# Side-chain replacements in a nanobody against a halobacterial polyketide cyclase/dehydrase

The target was a polyketide cyclase/dehydrase from Halobacteria.

Target sequence: MSDRSEGPSGPLDVPTLEVLARRGSSHPLVAAWAFRPDSISPRVLELELDRTQYPGTVASVRVDVRWFTGGDYTVHYLESRETGAWQCRWDRHPKPDAPREHFHPPPDAAPTVEPSPLDGTHHLEVLFGALEWIGERVAELHDA

Starting nanobody, numbered sequentially along the chain: EVQLVESGGGLVQAGGSLRLSCVASGIGSSLKPMAWYRQPPGNERDWVATIFSKFPLYADSVKGRFTVSRDNAKNTLYLQMNSLEPEDTATYYCWDIYRDIWGQGTLVTVSS

Backbone model:
């Protein structure tokens, strides 16, 4: 087996997830947040987005964030609709034949990745960049 | 040091218009994202509008009446408010979301 490293490296960075919860929860698109499975042993920061800002009917909209001490992350955006899921994901982790920072495009977070559209590697830059992208998606939905 | 200063508030009769400005100093070339909030007398701050790179989003209560825009060369955020109603009476604040910096606010009073 060749020396290929896949997936995020290092343990979860709980202090960073806590910063992301505090700063992310003040963003106008974010309605609520929670750690999963719980706040004692968090693995994922779940940001519930404000459905009232979306046109039409969605069952739920959320961003799931994992952040690791080496700076690797997953930021997963999911719209749950009656017609199915619409989702994408911004990742930073080693991946064969792709940049460490890459994007799994919508509507199904495709396994064939694109270069990440996010600018910067700091956790606030990543989260606010993703929320900016989502805001433009929401605005485009109103324009459709 | 980043500061935000709102202006353009005042007294206006229902059906009238005002344009608010929010001038940023010390902000770099990127003004993303920015928002307008308002605080009616005796109430909490309510979201009004957010402007992202290309497109704004609006609260339902102001859609079609208010327009947010910005002039990056002047580091200025605008809120054009048309068809004003007494319920629009509030202190209006601009907010640099990324930097978490608020202006001091500008009072808008809409009389019937």
């Amino acid at each position: 087996m060749s020396d290929r490293s896949e997936g995020p490296s290092g343990p979860l960075d709980v202090p960073t997830l806590e910063v992301l919860a505090r700063r992310g929860s003040s963003h106008p698109l974010v309605a609520a947040w929670a750690f999963r499975p719980d706040s004692i042993s968090p693995r994922v920061l779940e940001l519930e987005l404000d459905r009232t800002q979306y046109p039409g009917t969605v069952a739920s909209v959320r961003v799931d964030v994992r952040w690791f001490t080496g700076g690797d992350y997953t930021v997963h955006y999911l719209e749950s609709r009656e017609t199915g899921a619409w989702q994408c994901r911004w990742d930073r982790h080693p991946k064969p034949d792709a940049p460490r920072e890459h994007f799994h495009p919508p509507p199904d977070a495709a396994p064939t990745v694109e270069p990440s559209p996010l600018d910067g590697t700091h956790h606030l830059e990543v989260l606010f960049g993703a929320l900016e992208w989502i805001g433009e998606r929401v605005a485009e939905l109103h324009d459709a | 040091e980043v500061q935000l200063v709102e202006s353009g508030g005042g007294l206006v009769q229902a059906g009238g218009s005002l344009r608010l400005s929010c001038v940023a100093s010390g902000i770099g070339s990127s003004l993303k994202p920015m928002a307008w909030y308002r605080q009616p007398p005796g109430n909490e701050r309510d979201w009004v509008a957010t402007i992202f790179s290309k497109f704004p989003l609006y609260a339902d209560s102001v859609k079609g009446r208010f327009t947010v825009s910005r002039d990056n060369a002047k580091n200025t955020l605008y809120l054009q408010m048309n068809s004003l109603e007494p319920e629009d009476t509030a202190t209006y604040y601009c907010w640099d979301i990324y930097r978490d910096i608020w202006g001091q606010g500008t009072l808008v009073t809409v009389s019937s």

All structures here were computed, not measured, so every effect on binding is a prediction.

## The CDR2 and CDR3 anchors

Round 1 made two replacements in the starting nanobody, the first template: Ser53His in CDR2 and Trp95Gln in CDR3. Ser53 had hydrogen-bonded to the target's Glu132 and Glu136 through both backbone and side chain, while Trp95 had rested against the target's Ser26. The pair underperformed badly in silico, and no reliable binding pose emerged. Losing the broad indole surface may have mattered, but the two effects could not be separated.

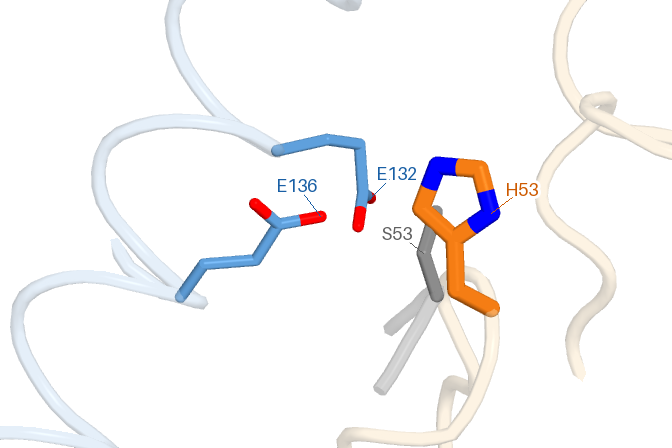
Ser53His near Glu132 and Glu136, with the old side chain in gray, the new one in orange and target residues in blue. Here and below, any dashes link polar atoms that lie close in one sampled model; the text follows the consensus of the predictions, so the two can differ.

Round 2 tested Ile97Val in CDR3. The isoleucine had packed against the target's His27, Pro28 and Phe128, and its backbone had hydrogen-bonded to Arg23. The modelled interaction became much weaker, and the complex could not be placed with confidence. Valine is only one carbon smaller, which suggested that this nonpolar patch needed the full reach of isoleucine.

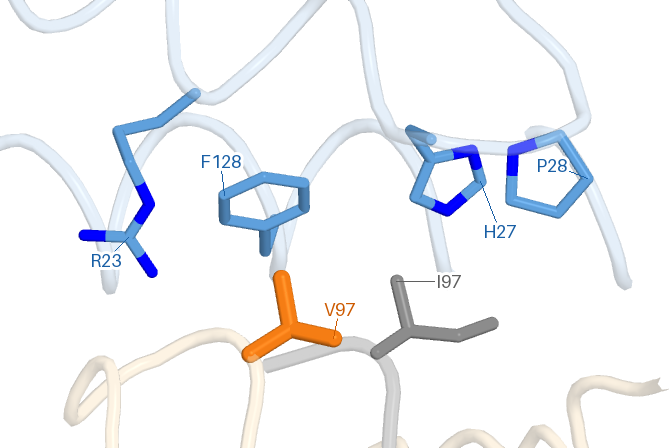
Ile97Val among the target's Arg23, His27, Pro28 and Phe128.

In round 3, Ser53Trp was combined with Lys54Arg. These CDR2 neighbours had both hydrogen-bonded to the target's Glu136, Lys54 through its backbone, and Ser53 had also held Glu132. The variant underperformed the template by a wide margin in silico and had no dependable pose. Either bulkier side chain might have disturbed the loop's fit against the acidic helix.

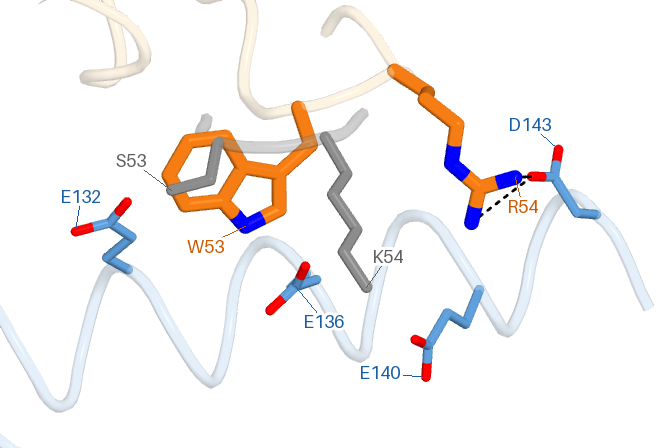
Ser53Trp and Lys54Arg beside the target's Glu132, Glu136, Glu140 and Asp143.

Round 4 paired Ser53Arg with Tyr98Glu. The serine had bonded to the two target glutamates, while Tyr98 in CDR3 had lain against the target's Leu124, Glu125 and Phe128, its backbone bonded to Arg23. The modelled interaction weakened, and the pose became uncertain. A carboxylate would plausibly be unwelcome beside Glu125 and two hydrophobic residues, although the arginine could also have contributed.

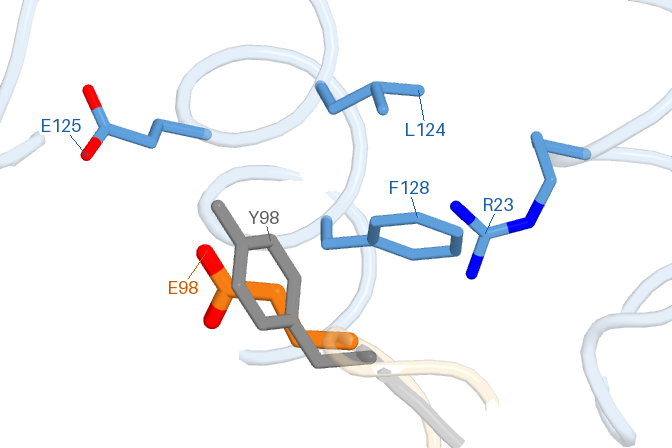
Tyr98Glu near the target's Arg23, Leu124, Glu125 and Phe128.

Round 5 applied Lys54Arg alone, at the residue whose backbone had bonded to the target's Glu136. In silico, it underperformed heavily, leaving no trustworthy pose. Arginine keeps the positive charge, so the shape of its wide guanidinium group was a likelier cause, though the contacts did not explain the loss. This replacement could have accounted for round 3 by itself.

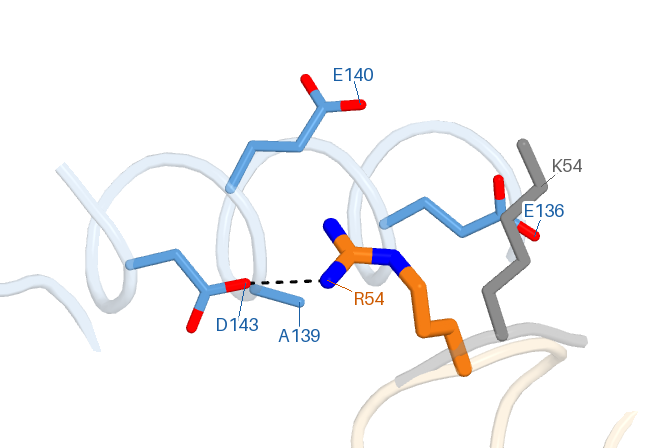
Lys54Arg alongside the target's Glu136, Ala139, Glu140 and Asp143.

## The face formed by the target's helix and loop

Round 6 introduced Phe55Leu and Leu57Tyr in CDR2. Both original residues had sat far along the target's acidic helix, Phe55 against Ala139 and Glu140, and Leu57 against Val138 and Ala139. This variant outperformed the starting design in silico and became the template.

The nanobody shifted on the target. Leu55 now lay on Gly135 and Glu136, and Tyr57 met the loop residues His27 and Pro28. The binder's Phe52 traded Leu29 and Gly135 for Pro28 and Phe128, its Trp95 gained Arg23, and its framework Trp47 left the target's Gln53. Aromatic rings stack well on proline and histidine, so the tyrosine may have favored the new position, but the gain belonged to the pair.

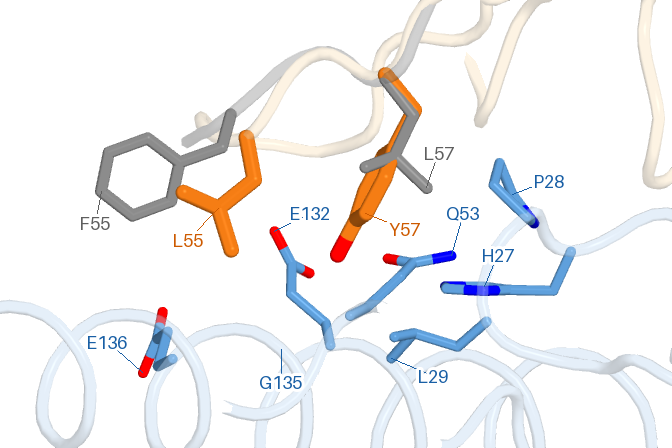
Leu57Tyr and Phe55Leu near the target's His27, Pro28, Gly135 and Glu136, with the old binder laid onto the new pose.

Round 7 brought Ser53Glu together with Arg99Trp. Ser53 now hydrogen-bonded only to the target's Glu132, and Arg99 in CDR3 merely grazed the target's Arg23. The modelled interaction got weaker. Glu53 put a negative charge close to Glu132, while Trp99 remained as peripheral as the arginine. The binder gained contacts from Pro33 to Phe128 and from Tyr98 to His122, but Trp95 lost Arg23. Repulsion in place of hydrogen bonding was the likeliest explanation.

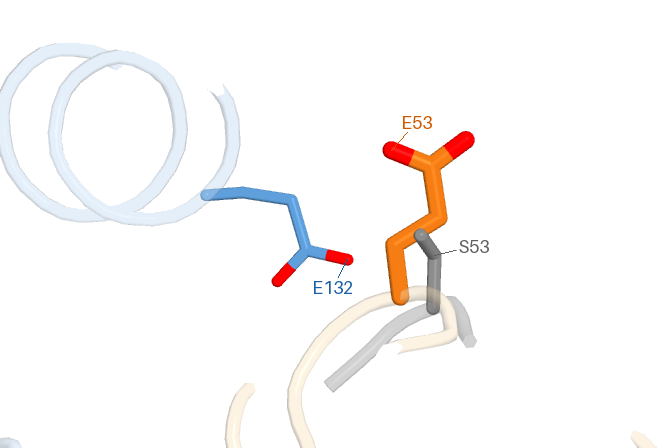
Ser53Glu next to the target's Glu132.

The replacements in round 8 were Phe52Trp in CDR2 and Tyr98Ile in CDR3. Phe52 had touched the target's His27, Pro28 and Phe128, and Tyr98 had covered Leu124, Glu125 and Phe128. Together they strengthened the modelled interaction, and both were carried forward.

Trp52 lay along the target's Phe128, Gly129 and Glu132 and hydrogen-bonded to Glu132. Ile98 kept the backbone bond to Arg23 and the packing on Leu124 and Glu125 but gave up Phe128, while the binder's Ile97 lost its packing on Arg23. Glycine leaves an opening on a helix surface that a flat indole could cover, and isoleucine suits a neighbouring leucine. Neither replacement was tested separately.

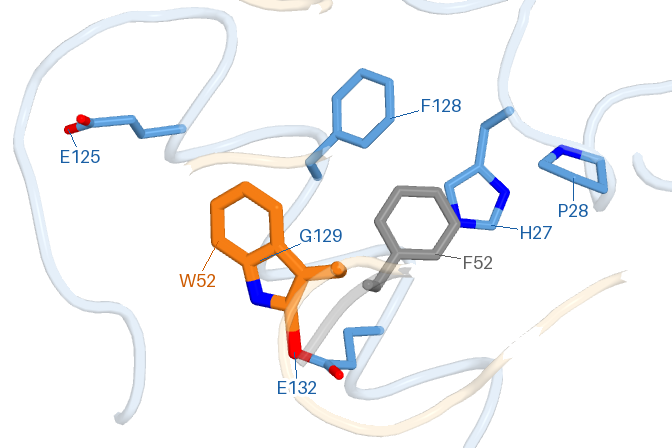
Phe52Trp among the target's His27, Pro28, Glu125, Phe128, Gly129 and Glu132.

Round 9 combined Leu55Asp with Ile97Leu. In this template, Leu55 had packed on the target's Glu132, Gly135 and Glu136, while Ile97 had touched Phe128 and bonded through its backbone to Arg23. The result was a far weaker modelled interaction, without a credible pose. Aspartate would bring negative charge between two glutamates, and leucine branches at a different carbon from isoleucine, so either could have spoiled the fit.

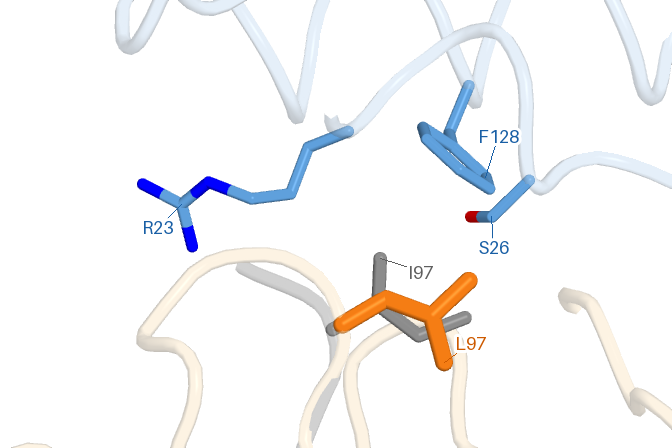
Ile97Leu near the target's Arg23, Ser26 and Phe128, with the variant laid onto the earlier pose.

Round 10 returned to Ser53His, this time alone. The serine had been hydrogen-bonding to the target's Glu132 through backbone and side chain. The variant outperformed the template in silico and took its place.

His53 kept both kinds of bond and added packing against Glu132. The binder's Trp52 gave up its contacts with that glutamate, and Ile97 regained packing on Arg23. An imidazole can donate a hydrogen bond while offering more surface than a hydroxyl, which probably explained the gain. The loss in round 1 may therefore have come from Trp95Gln, or from the different pose and neighbours that histidine had there.

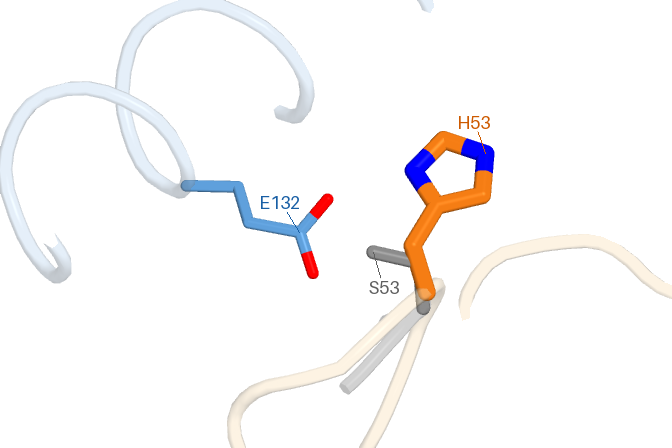
Ser53His beside the target's Glu132.

## The surfaces around Leu124 and Gly135

Round 11 examined Ile98Gln. The isoleucine had nestled against the target's His122, Leu124 and Glu125, with its backbone bonded to Arg23. The modelled interaction weakened sharply. Gln98 retained the backbone bond but packed only on Phe128, and the nanobody moved. The binder's Lys32 in CDR1 lost its salt bridge to Glu125, Trp47 left Pro28, and Trp52 exchanged Glu125 for His27. A hydrophobic side chain at position 98 apparently helped hold the whole arrangement in place.

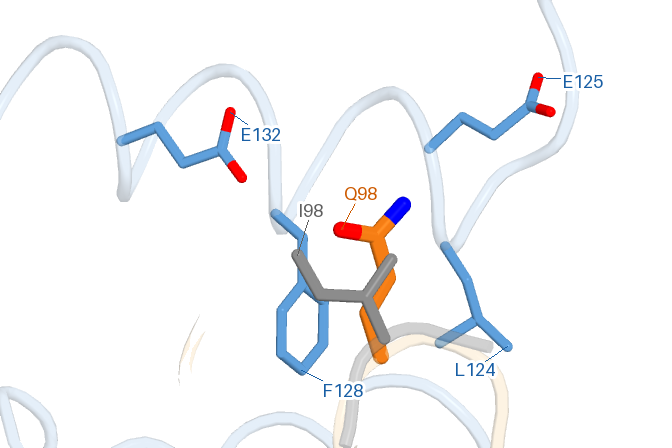
Ile98Gln near the target's Leu124, Glu125, Phe128 and Glu132, with the old binder laid onto the new pose.

Round 12 joined Leu55Glu to Asp100Glu. Leu55 had covered the target's Gly135 and Glu136, and Asp100 in CDR3 had leaned on Arg23. The variant underperformed severely in silico, and its pose could not be established. As in round 9, a carboxylate facing the acidic helix was the natural suspect, although lengthening the side chain at position 100 might also have carried a cost.

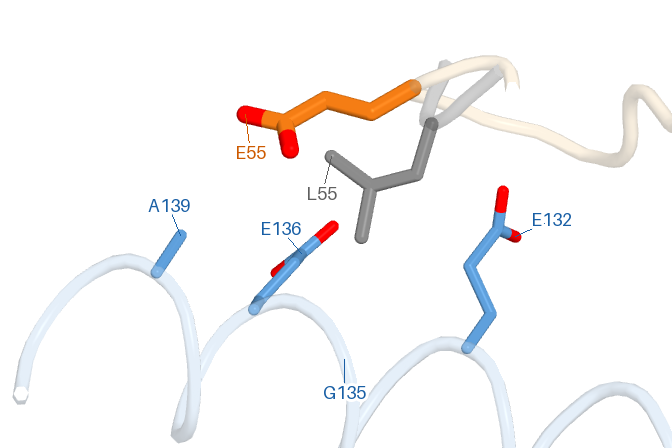
Leu55Glu near the target's Glu132, Gly135, Glu136 and Ala139, with the variant laid onto the earlier pose.

In round 13, Lys54Arg accompanied Leu55Phe. Lys54 had made a backbone hydrogen bond to the target's Glu132 and a salt bridge to Glu136, while Leu55 had sat on Gly135 and Glu136. The modelled interaction was much weaker. Arg54 preserved the salt bridge but lost the backbone bond, and Phe55 touched Glu132 and Glu136 but not Gly135. The two larger side chains may have kept the loop from seating closely.

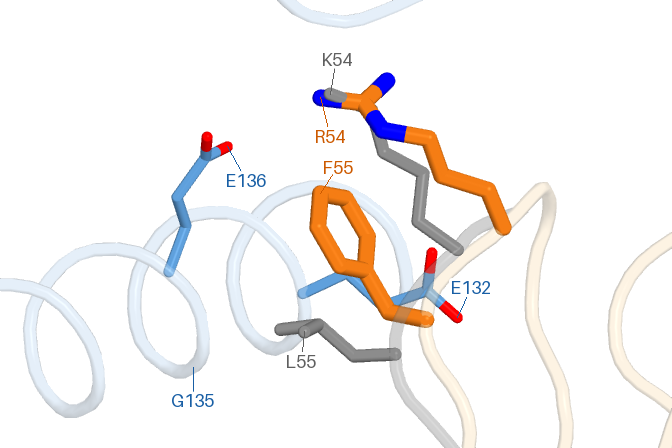
Leu55Phe and Lys54Arg against the target's Glu132, Gly135 and Glu136.

Round 14 put Lys54Arg with Ile98Gln, altering both the lysine that had held the target's Glu132 and Glu136 and the isoleucine that had met His122, Leu124 and Glu125. This combination greatly underperformed in silico. Arg54 found no stable partner, and Gln98 again moved to Phe128 while keeping its backbone bond to Arg23. The pose shifted much as in round 11, breaking the salt bridge from the binder's Lys32 to Glu125, which suggested that the glutamine drove the movement.

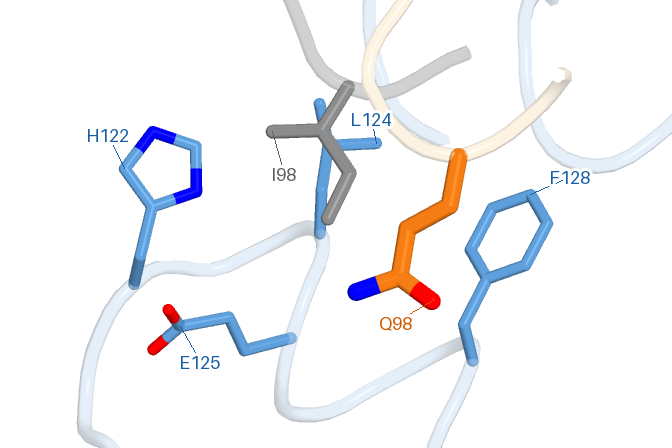
Ile98Gln among the target's His122, Leu124, Glu125 and Phe128.

Round 15 isolated Leu55Phe, restoring the original residue where leucine had packed on the target's Gly135 and Glu136. A large drop in the strength of the modelled interaction followed. Phe55 kept both contacts and added Glu132, so the contacts alone did not explain the result. A rigid ring may have fitted less comfortably than leucine between the glutamates.

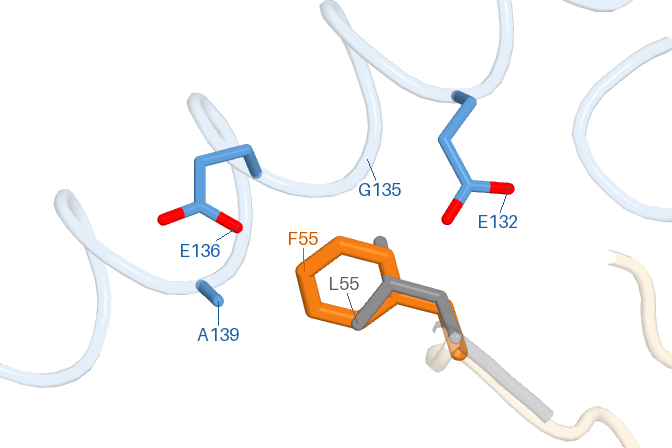
Leu55Phe beside the target's Glu132, Gly135, Glu136 and Ala139.

Round 16 coupled Leu55Phe with Ile97Val. Leu55 had rested on the target's Gly135 and Glu136, and Ile97 had packed on Arg23 and Phe128 while bonding to Arg23 through its backbone. In silico the variant underperformed by a long way, with no convincing pose. Each replacement had already been costly alone, and their effects on packing presumably persisted in combination.

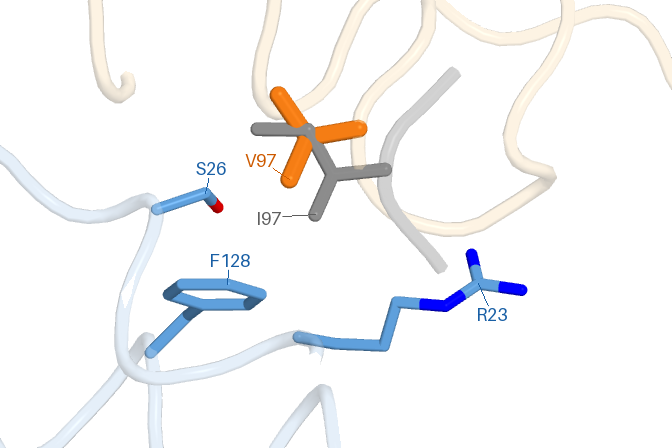
Ile97Val near the target's Arg23, Ser26 and Phe128.

## The loop around Pro28

Round 17 tested Tyr57Lys, where the tyrosine had spread across the target's His27, Pro28 and Leu29. The modelled interaction became far weaker. Lys57 still touched Pro28 and hydrogen-bonded to the target's backbone at Ser25 and Val30, but the nanobody shifted. The binder's Trp47 moved from Pro28 to Ser26, and both Lys32 and Trp52 lost Glu125. The new hydrogen bonds apparently could not make up for the broad ring and the pose it had supported.

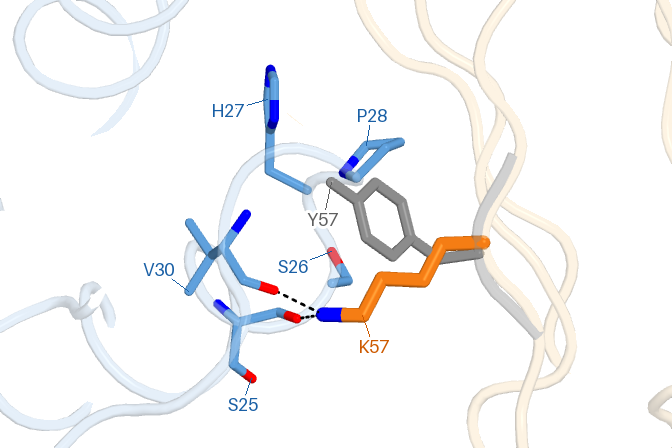
Tyr57Lys near the target's Ser25, Ser26, His27, Pro28 and Val30, with the old binder laid onto the new pose.

## The interface as a whole

The best design was the template from round 10, carrying Phe52Trp, Ser53His, Phe55Leu, Leu57Tyr and Tyr98Ile. It far outperformed the starting nanobody in silico, and its interface was predicted with confidence.

Final sequence: EVQLVESGGGLVQAGGSLRLSCVASGIGSSLKPMAWYRQPPGNERDWVATIWHKLPYYADSVKGRFTVSRDNAKNTLYLQMNSLEPEDTATYYCWDIIRDIWGQGTLVTVSS

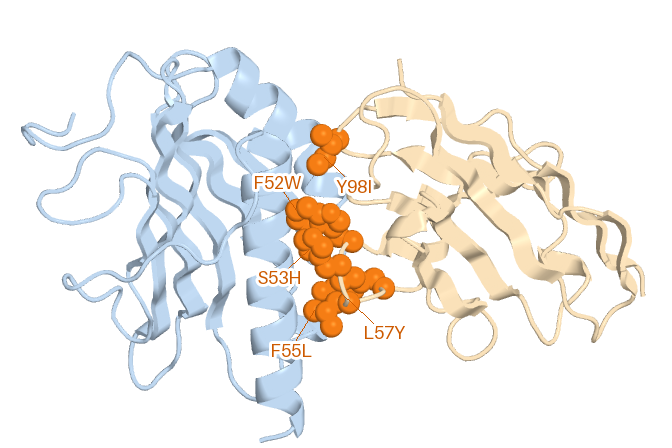
The final complex, with the target in pale blue, the binder in pale orange and side chains that differ from the start as orange spheres.

Along the target's acidic helix, the predictions favored hydrogen-bond donors and well-fitted positive charge on the binder: His53 at Glu132, Lys54 at Glu136 and Lys32 at Glu125. They favored the binder's Trp52 over Phe128 and Gly129, and a moderately sized aliphatic residue, Leu55, over Gly135. On the target's His27–Leu29 loop, they favored the aromatic Tyr57, with the binder's Trp47 and Thr50 also meeting Pro28. In CDR3, the preferred arrangement had Trp95 against the target's Arg23 and Ser26, Ile97 against Phe128 and Ile98 against Leu124, with both isoleucine backbones bonded to Arg23.

The predictions disfavored arginine at binder position 54, phenylalanine at 55, lysine at 57, valine at 97 and glutamine at 98. Acidic side chains at 53, 55 or 98 also looked best avoided, although each was tested only alongside another replacement. Shape appeared to matter as much as chemical class, since even conservative replacements greatly weakened predicted binding.